# Substitutions in an antibody Fv directed at the FtsN SPOR domain

The binder covers a surface made of β-strands, one helix and the adjoining loops on the SPOR domain of *Caulobacter vibrioides* cell division protein FtsN. All structures and binding outcomes here come from prediction, and none from measurement.

Target sequence: AVSTGPASVQIGALSSPALADKAWAEAVRLAPGLAAGKGKKVETVDKNGTTLYRTSVTGFATREAAKAFCEAIAASGKSCFVK

Starting Fv: VH: EVQLVESGGGLVQPGGSLRLSCAASGFTFSDYGMNWVRQAPGKGLEWVGEIQSKPKSYTTHYAESVKGRFTISRDDSKNSLYLQMNSLKTEDTAVYYCARGLDQTGGDNPDGGLLAPWGQGTTVTVSS VL: DIVMTQTPLSLSVTPGQPASISCKSSQSLEDEDYFIPPNWVLQKPGQSPQRLIYESGFRDSGVPDRFSGSGSGTDFTLKISRVEAEDVGVYYCMQYFTPPTFGQGTKLEIK

Here is the predicted structure of the unmutated complex.
Amino acid sequence: AVSTGPASVQIGALSSPALADKAWAEAVRLAPGLAAGKGKKVETVDKNGTTLYRTSVTGFATREAAKAFCEAIAASGKSCFVK
Amino acid sequence: EVQLVESGGGLVQPGGSLRLSCAASGFTFSDYGMNWVRQAPGKGLEWVGEIQSKPKSYTTHYAESVKGRFTISRDDSKNSLYLQMNSLKTEDTAVYYCARGLDQTGGDNPDGGLLAPWGQGTTVTVSS
Amino acid sequence: DIVMTQTPLSLSVTPGQPASISCKSSQSLEDEDYFIPPNWVLQKPGQSPQRLIYESGFRDSGVPDRFSGSGSGTDFTLKISRVEAEDVGVYYCMQYFTPPTFGQGTKLEIK
């Protein structure tokens, strides 16, 4: 089952859908307990003519839970941004 | 095995012209944007410019320091990238590298990402 | 242009010890809707540059897991958990938007 909730963790604006999927999978793998049941959101954005794929781990009940996930994956070298 | 090989460097006087080439192999060249990056002796890296692939209409962008003097082009049928350098200045003295840019097809290619691989470089010396 | 400022500019490390390189941008590399961390590039002595870390922190092919990149906003860090002799060279951070720019480089040497 996929968790629902208003908070999310943006893990990057990737250069392709395949890299977006890879980034999401790696983030979840780095903190699997905190990521259990969490969702994926991939959105296109334009940055100076370049199409990028903004990728997020979604479904955190609170900003505090999202921060905990972000801090956990940052310990393993992932950059992140709580929304 | 992806390879990029630069050629065409040499000694040229200020105000002169030189044309660099970059031969690509081991990937679908026409899918990717391409970049030129240079490194002056004993200095760090400086991006020179890019040329996008056909889906992005071969649009070019240049660093301000070279705009109006350098022209980037490509020939997808020859897997080749070019840098035409005109009105050369002594501060253009550098090793010039080509580097692969982004996959611009919008496909599911996991090998994307900017500025990898890099070529071995070709040296341009501008002096009187 | 976004200025990328690296510290330290030179680093001497005993083999097996950790190393950390800071990269600060003159403008945020994230806004409300985007997070775009810098790439990290290594130039070993006498060689052309090679990419180490790109996009959201991916290690390029053949890069050991002792390398990691992290950060947000204007503050980014490359960490090497255990420095080895093969790690010597100059490390650059690079932002790749409007136009791409590199930090000044950090020379890593073995003590």

Numbering is sequential along each chain, not by an antibody scheme. Each variant is compared with its parent, the best design so far, and substitutions are carried forward only where stated.

## Heavy-chain G107S/D108Y and light-chain E30M

With heavy-chain G107S/D108Y and light-chain E30M, the Fv is expected to be a much stronger binder, and all three are kept. In CDR-H3, D108 only grazes target P17 and A18, whereas tyrosine packs against both and against D21, to which it also hydrogen-bonds. Replacing an acid near D21 with a ring that can donate a hydrogen bond plausibly helps, although this variant does not isolate it. Heavy-chain S107 remains peripheral, and light-chain M30 lies against target F81 as the glutamate does.

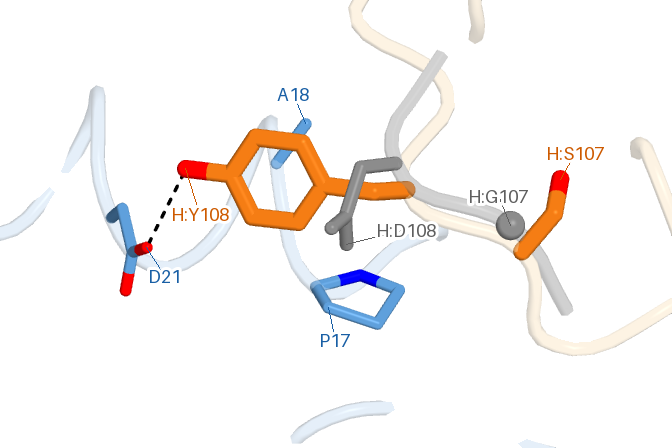
Heavy-chain G107S/D108Y beside target P17, A18 and D21, with old side chains gray, new ones orange and target residues blue. Throughout, dashed lines are the polar contacts of just the one model drawn; the discussion ignores those that don't recur across predictions.

## Light-chain P37F

The predicted effect of light-chain P37F is slightly positive, and the variant becomes the parent. This CDR-L1 proline has no persistent contact, and phenylalanine only brushes target S79, so the contacts explain little of the gain.

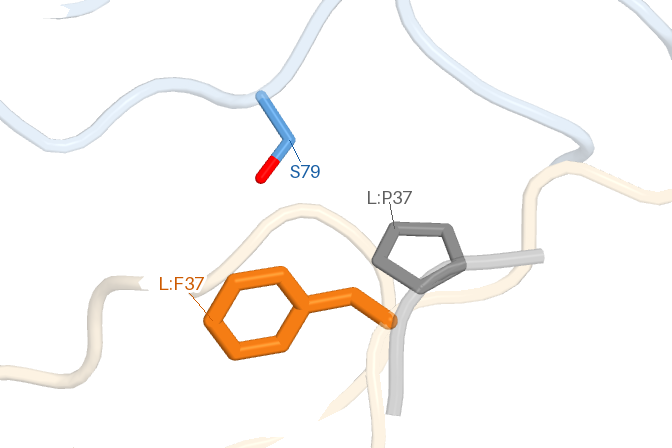
Light-chain P37F near target S79.

## Heavy-chain Y108R and light-chain F58I/F97Y

Combining heavy-chain Y108R with light-chain F58I/F97Y has a strongly negative predicted effect. Arginine forms a salt bridge with target D21 but gives up packing on A18 and D21. In CDR-L2, F58 spans target L14, L19, K22, A23 and E26, while isoleucine reaches only K22. Light-chain Y97 adds a hydrogen bond to target K47. Lost aromatic coverage of the helix, at either position or both, is the likely cost.

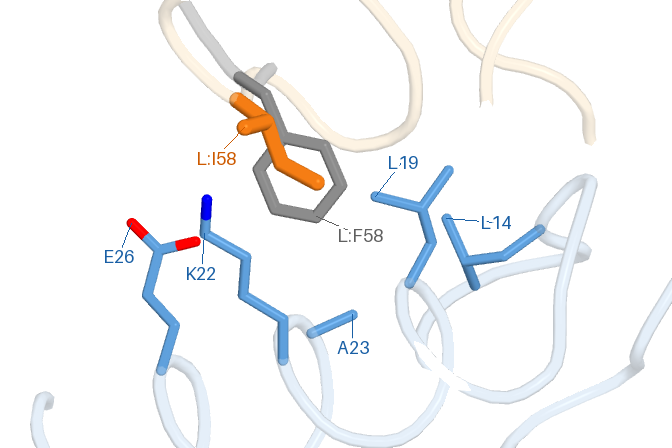
Light-chain F58I with target L14, L19, K22, A23 and E26.

## Light-chain D31L/E55W/F97Y

Light-chain D31L/E55W/F97Y is expected to be a much weaker binder. In CDR-L2, E55 hydrogen-bonds to both the backbone and side chain of target S15. Tryptophan packs more widely but loses the backbone bond, which a carboxylate is well suited to accept. Position 31 makes no lasting contact either way, and Y97 only skims target K47. The lost bond may matter, but the substitutions cannot be separated.

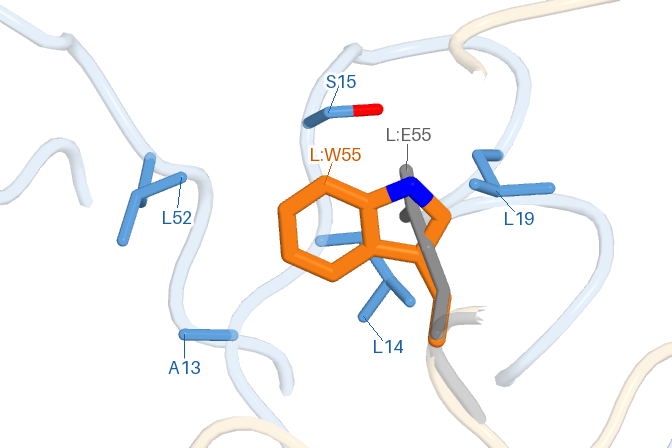
Light-chain E55W with target A13, L14, S15, L19 and L52.

## Light-chain F58Y

For light-chain F58Y the predicted effect is neutral, and the parent stays. Tyrosine keeps the packing on target L19, K22 and A23, and trades contact with L14 and E26 for hydrogen bonds to the backbone of L19 and A23. Retaining the ring appears to preserve what matters here.

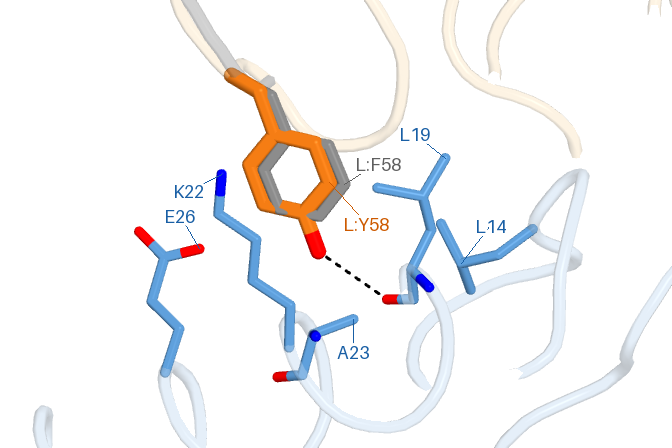
Light-chain F58Y with target L14, L19, K22, A23 and E26.

## Light-chain F58L

On its own, light-chain F58L has a large negative predicted effect. Like isoleucine, leucine holds only target K22, releasing L14, L19, A23 and E26. Hydrophobicity alone seems insufficient, probably because a branched side chain cannot cover the helix as a flat ring does.

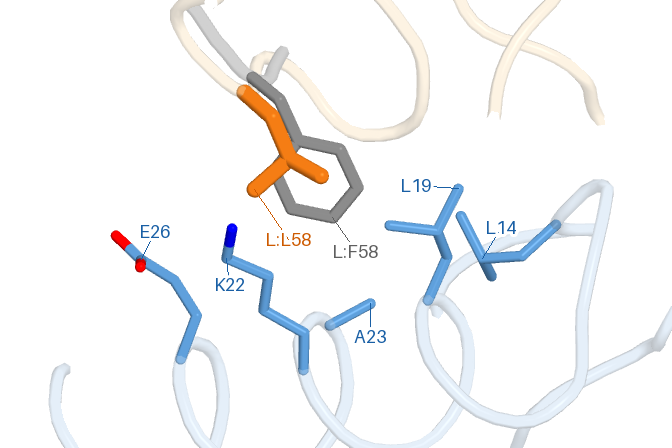
Light-chain F58L with target L14, L19, K22, A23 and E26.

## Light-chain P99S

The light-chain P99S variant is expected to be a stronger binder and becomes the parent. Neither residue at this CDR-L3 position steadily touches the target. Light-chain I36 and the Y96 backbone engage target K47 in place of light-chain Y34 and F97, and light-chain D33 loses its salt bridge to target R54. Removing proline may let the loop settle differently, an indirect effect that the contacts do not establish.

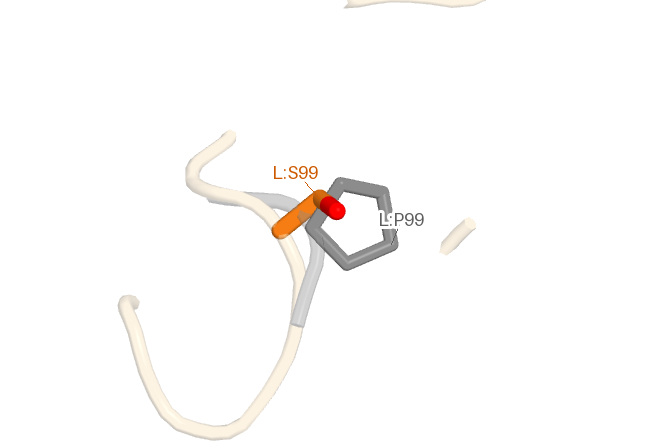
Light-chain P99S, with no target residue close enough to draw.

## Heavy-chain L114I

Heavy-chain L114I leaves predicted binding about the same and is not adopted. This CDR-H3 position has no stable target contact with either isomer, consistent with a neutral exchange.

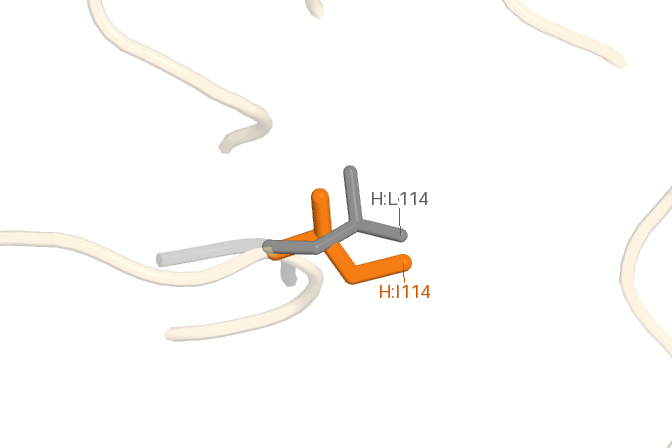
Heavy-chain L114I, with no target residue close enough to draw.

## Heavy-chain G112L and light-chain F35Y/F97W

Heavy-chain G112L with light-chain F35Y/F97W is expected to give a far weaker binder. In CDR-L1, Y35 keeps the backbone pairing with target A13 and adds hydrogen bonds to Q10 and S79, but loses C80. Light-chain W97 engages target K47 more closely. Heavy-chain L112 scarcely reaches target L19, while its neighbours N109 and G113 lose their backbone bonds to target S16 and S15. Replacing glycine may distort CDR-H3, though no single substitution can be blamed.

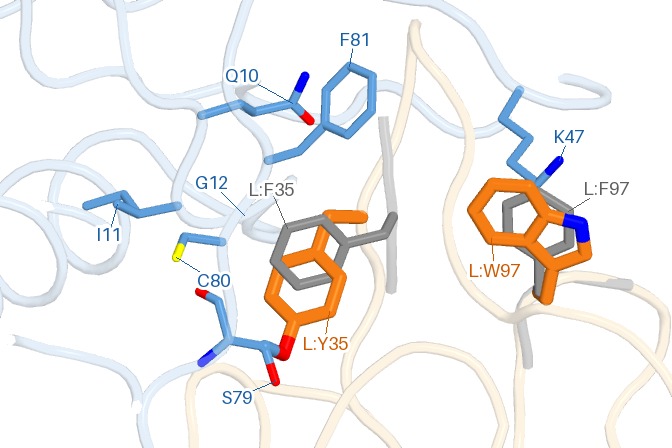
Light-chain F35Y/F97W with target I11, G12, K47, S79 and C80.

## Heavy-chain Y108V

The predicted effect of heavy-chain Y108V is strongly negative. Valine makes only glancing contact with target A18, forfeiting the packing across P17, A18 and D21 and the hydrogen bond to D21. This isolates the tyrosine's importance, which probably reflects both its reach and its hydroxyl.

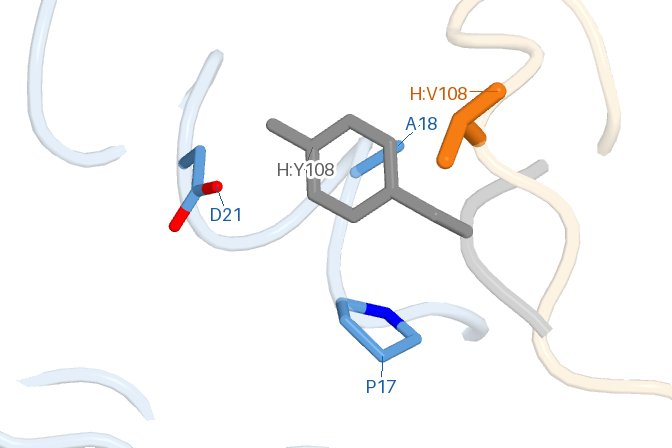
Heavy-chain Y108V with target P17, A18 and D21.

## Heavy-chain Y108D/L114P and light-chain S56N

A weaker binder is expected from heavy-chain Y108D/L114P with light-chain S56N. The restored aspartate contacts target A18 but leaves P17 and D21 uncovered, and heavy-chain P114 stays off the target. In CDR-L2, N56 gains packing on target A23 but loses serine's side-chain hydrogen bond to K78. Losing the tyrosine is a plausible cause, although the other substitutions may contribute.

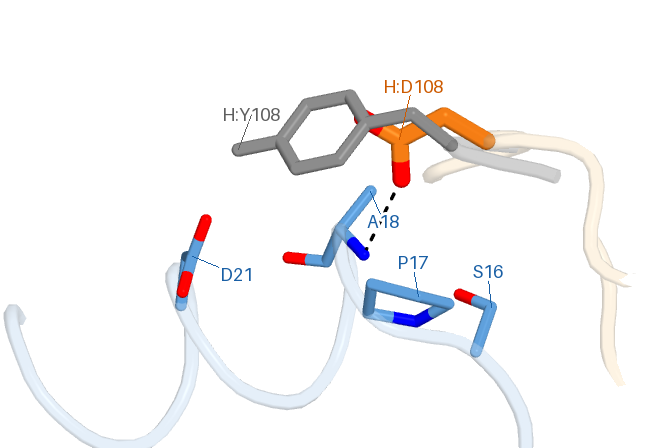
Heavy-chain Y108D with target S16, P17, A18 and D21.

## Light-chain F58R

Light-chain F58R has a negative predicted effect. Arginine forms a salt bridge with target E26, but brings its positive charge close to K22 and abandons L14, L19 and A23. The ion pair may explain why it fares less badly than leucine, without making up for the ring.

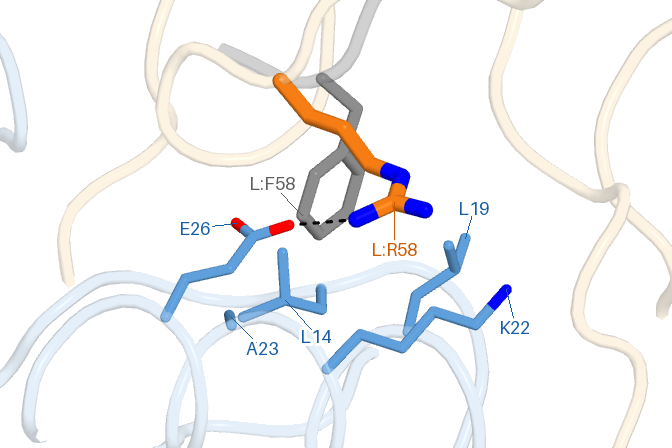
Light-chain F58R with target L14, L19, K22, A23 and E26.

## Heavy-chain P110V

Little change in binding is predicted for heavy-chain P110V, so proline stays. Both residues rest against target A18, suggesting that either small nonpolar side chain serves at this CDR-H3 position.

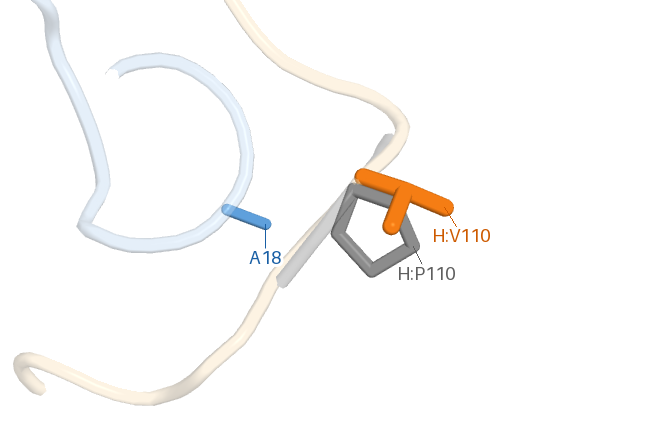
Heavy-chain P110V beside target A18.

## Heavy-chain Y108S

With heavy-chain Y108S, the Fv is expected to be a weaker binder. Serine merely grazes target A18 and loses P17 and D21. A hydroxyl apparently cannot stand in for tyrosine without the ring that packs on the helix and carries it to D21.

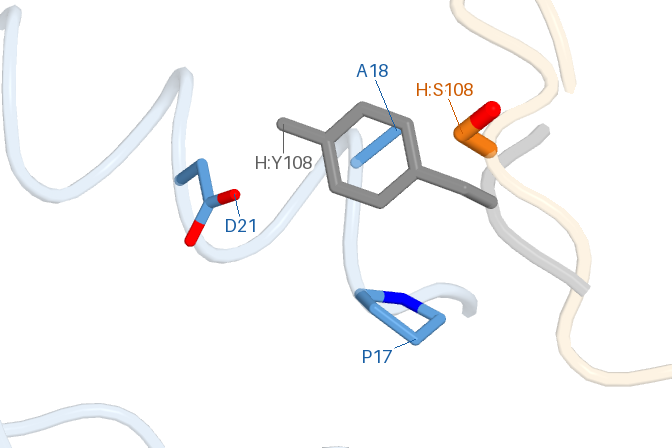
Heavy-chain Y108S with target P17, A18 and D21.

## Light-chain Y34D

The predicted effect of light-chain Y34D is negative. This CDR-L1 tyrosine lies against target A13, V45 and R54. Aspartate keeps A13 and forms a salt bridge with R54, but loses V45. The ion pair probably does not repay the lost packing and the cost of desolvating a carboxylate.

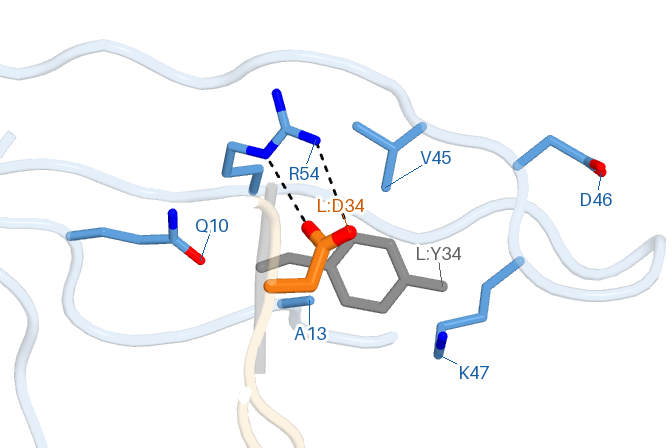
Light-chain Y34D with target A13, V45, R54 and their neighbours.

## Light-chain S56D

Light-chain S56D is expected to bind about as well as the parent and is not retained. Its backbone still bonds to target K78, while the side-chain hydrogen bond becomes a salt bridge and packing on A23 appears. Light-chain Y34 and F35 lose some packing, which may offset these gains.

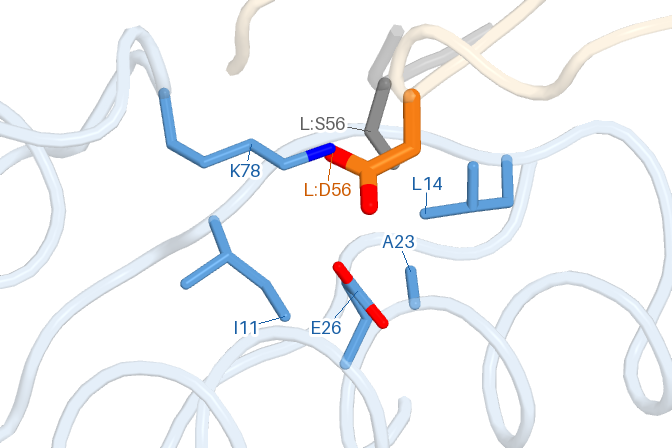
Light-chain S56D with target A23, K78 and their neighbours.

## Heavy-chain Q52R/N109S and light-chain F35P

Together, heavy-chain Q52R/N109S and light-chain F35P have a negative predicted effect. In CDR-H2, position 52 exchanges a hydrogen bond to target T50 for one to the N48 backbone, and heavy-chain S109 lacks the backbone bond to target S16. Light-chain P35 retains only target S79, losing I11, G12, C80 and the backbone pairing with A13. Proline has no amide hydrogen and suits strand pairing poorly, but its share of the outcome is not isolated.

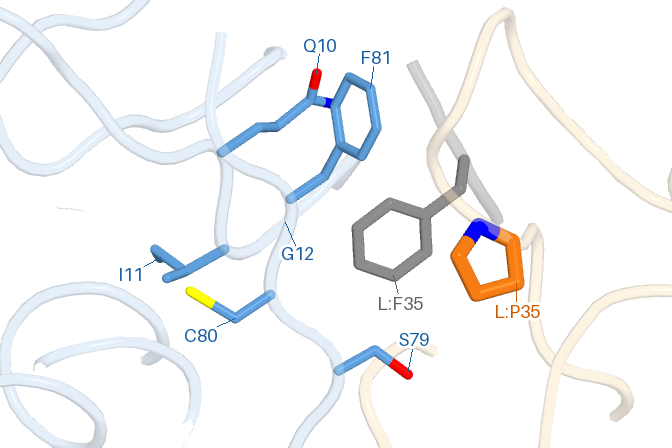
Light-chain F35P with target Q10, I11, G12, S79, C80 and F81.

## Heavy-chain K56R

Heavy-chain K56R is expected to be a weaker binder. In CDR-H2, arginine preserves lysine's contacts with target G49 and gains a salt bridge to D46, but loses the hydrogen bond to T51. Light-chain Y34 and F35 also shed packing, so the bulkier group may shift the Fv unfavorably.

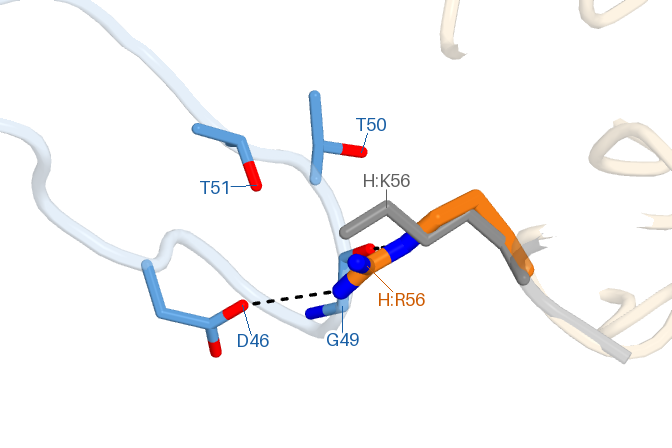
Heavy-chain K56R with target D46, G49, T50 and T51.

## Heavy-chain G107S/D108Y and light-chain E30M/P37F/P99S

The best design overall carries heavy-chain G107S/D108Y and light-chain E30M/P37F/P99S. It is expected to be a much stronger binder than the starting Fv, and its interface is predicted with confidence.

Final Fv: VH: EVQLVESGGGLVQPGGSLRLSCAASGFTFSDYGMNWVRQAPGKGLEWVGEIQSKPKSYTTHYAESVKGRFTISRDDSKNSLYLQMNSLKTEDTAVYYCARGLDQTGSYNPDGGLLAPWGQGTTVTVSS VL: DIVMTQTPLSLSVTPGQPASISCKSSQSLMDEDYFIFPNWVLQKPGQSPQRLIYESGFRDSGVPDRFSGSGSGTDFTLKISRVEAEDVGVYYCMQYFTSPTFGQGTKLEIK

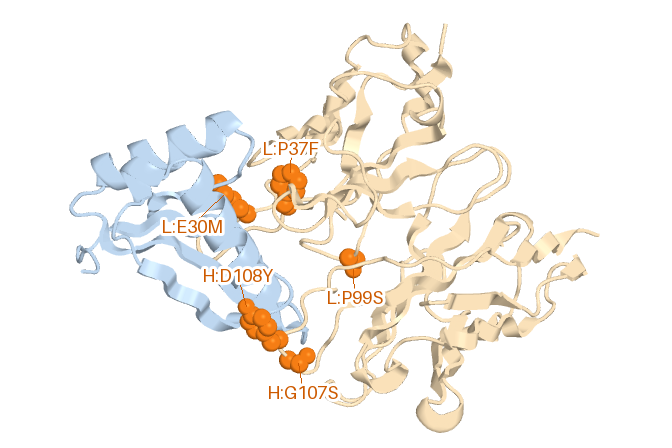
The final complex, with the target pale blue, the binder pale orange and side chains that differ from the start as orange spheres.

## What the predictions favor

The clearest preference is for aromatic rings against the target helix. Heavy-chain position 108 favors tyrosine, which covers target P17, A18 and D21 and hydrogen-bonds to D21. Light-chain position 58 favors phenylalanine or tyrosine over target L19, K22 and A23.

Elsewhere, the predictions favor tyrosine over aspartate at light-chain 34, against target V45 and R54, and lysine over arginine at heavy-chain 56, beside target G49 and T51. Light-chain S99 and, slightly, F37 help with little or no direct contact. Light-chain F35, paired with target A13, light-chain E55, bonded to target S15, and heavy-chain G112 also seem worth preserving, though that evidence comes only from combined substitutions.

The changes to avoid are those that replace the rings at heavy-chain 108 and light-chain 34 and 58 with small, aliphatic or charged side chains. Every such variant tried is predicted to bind more weakly, even when it gains a salt bridge.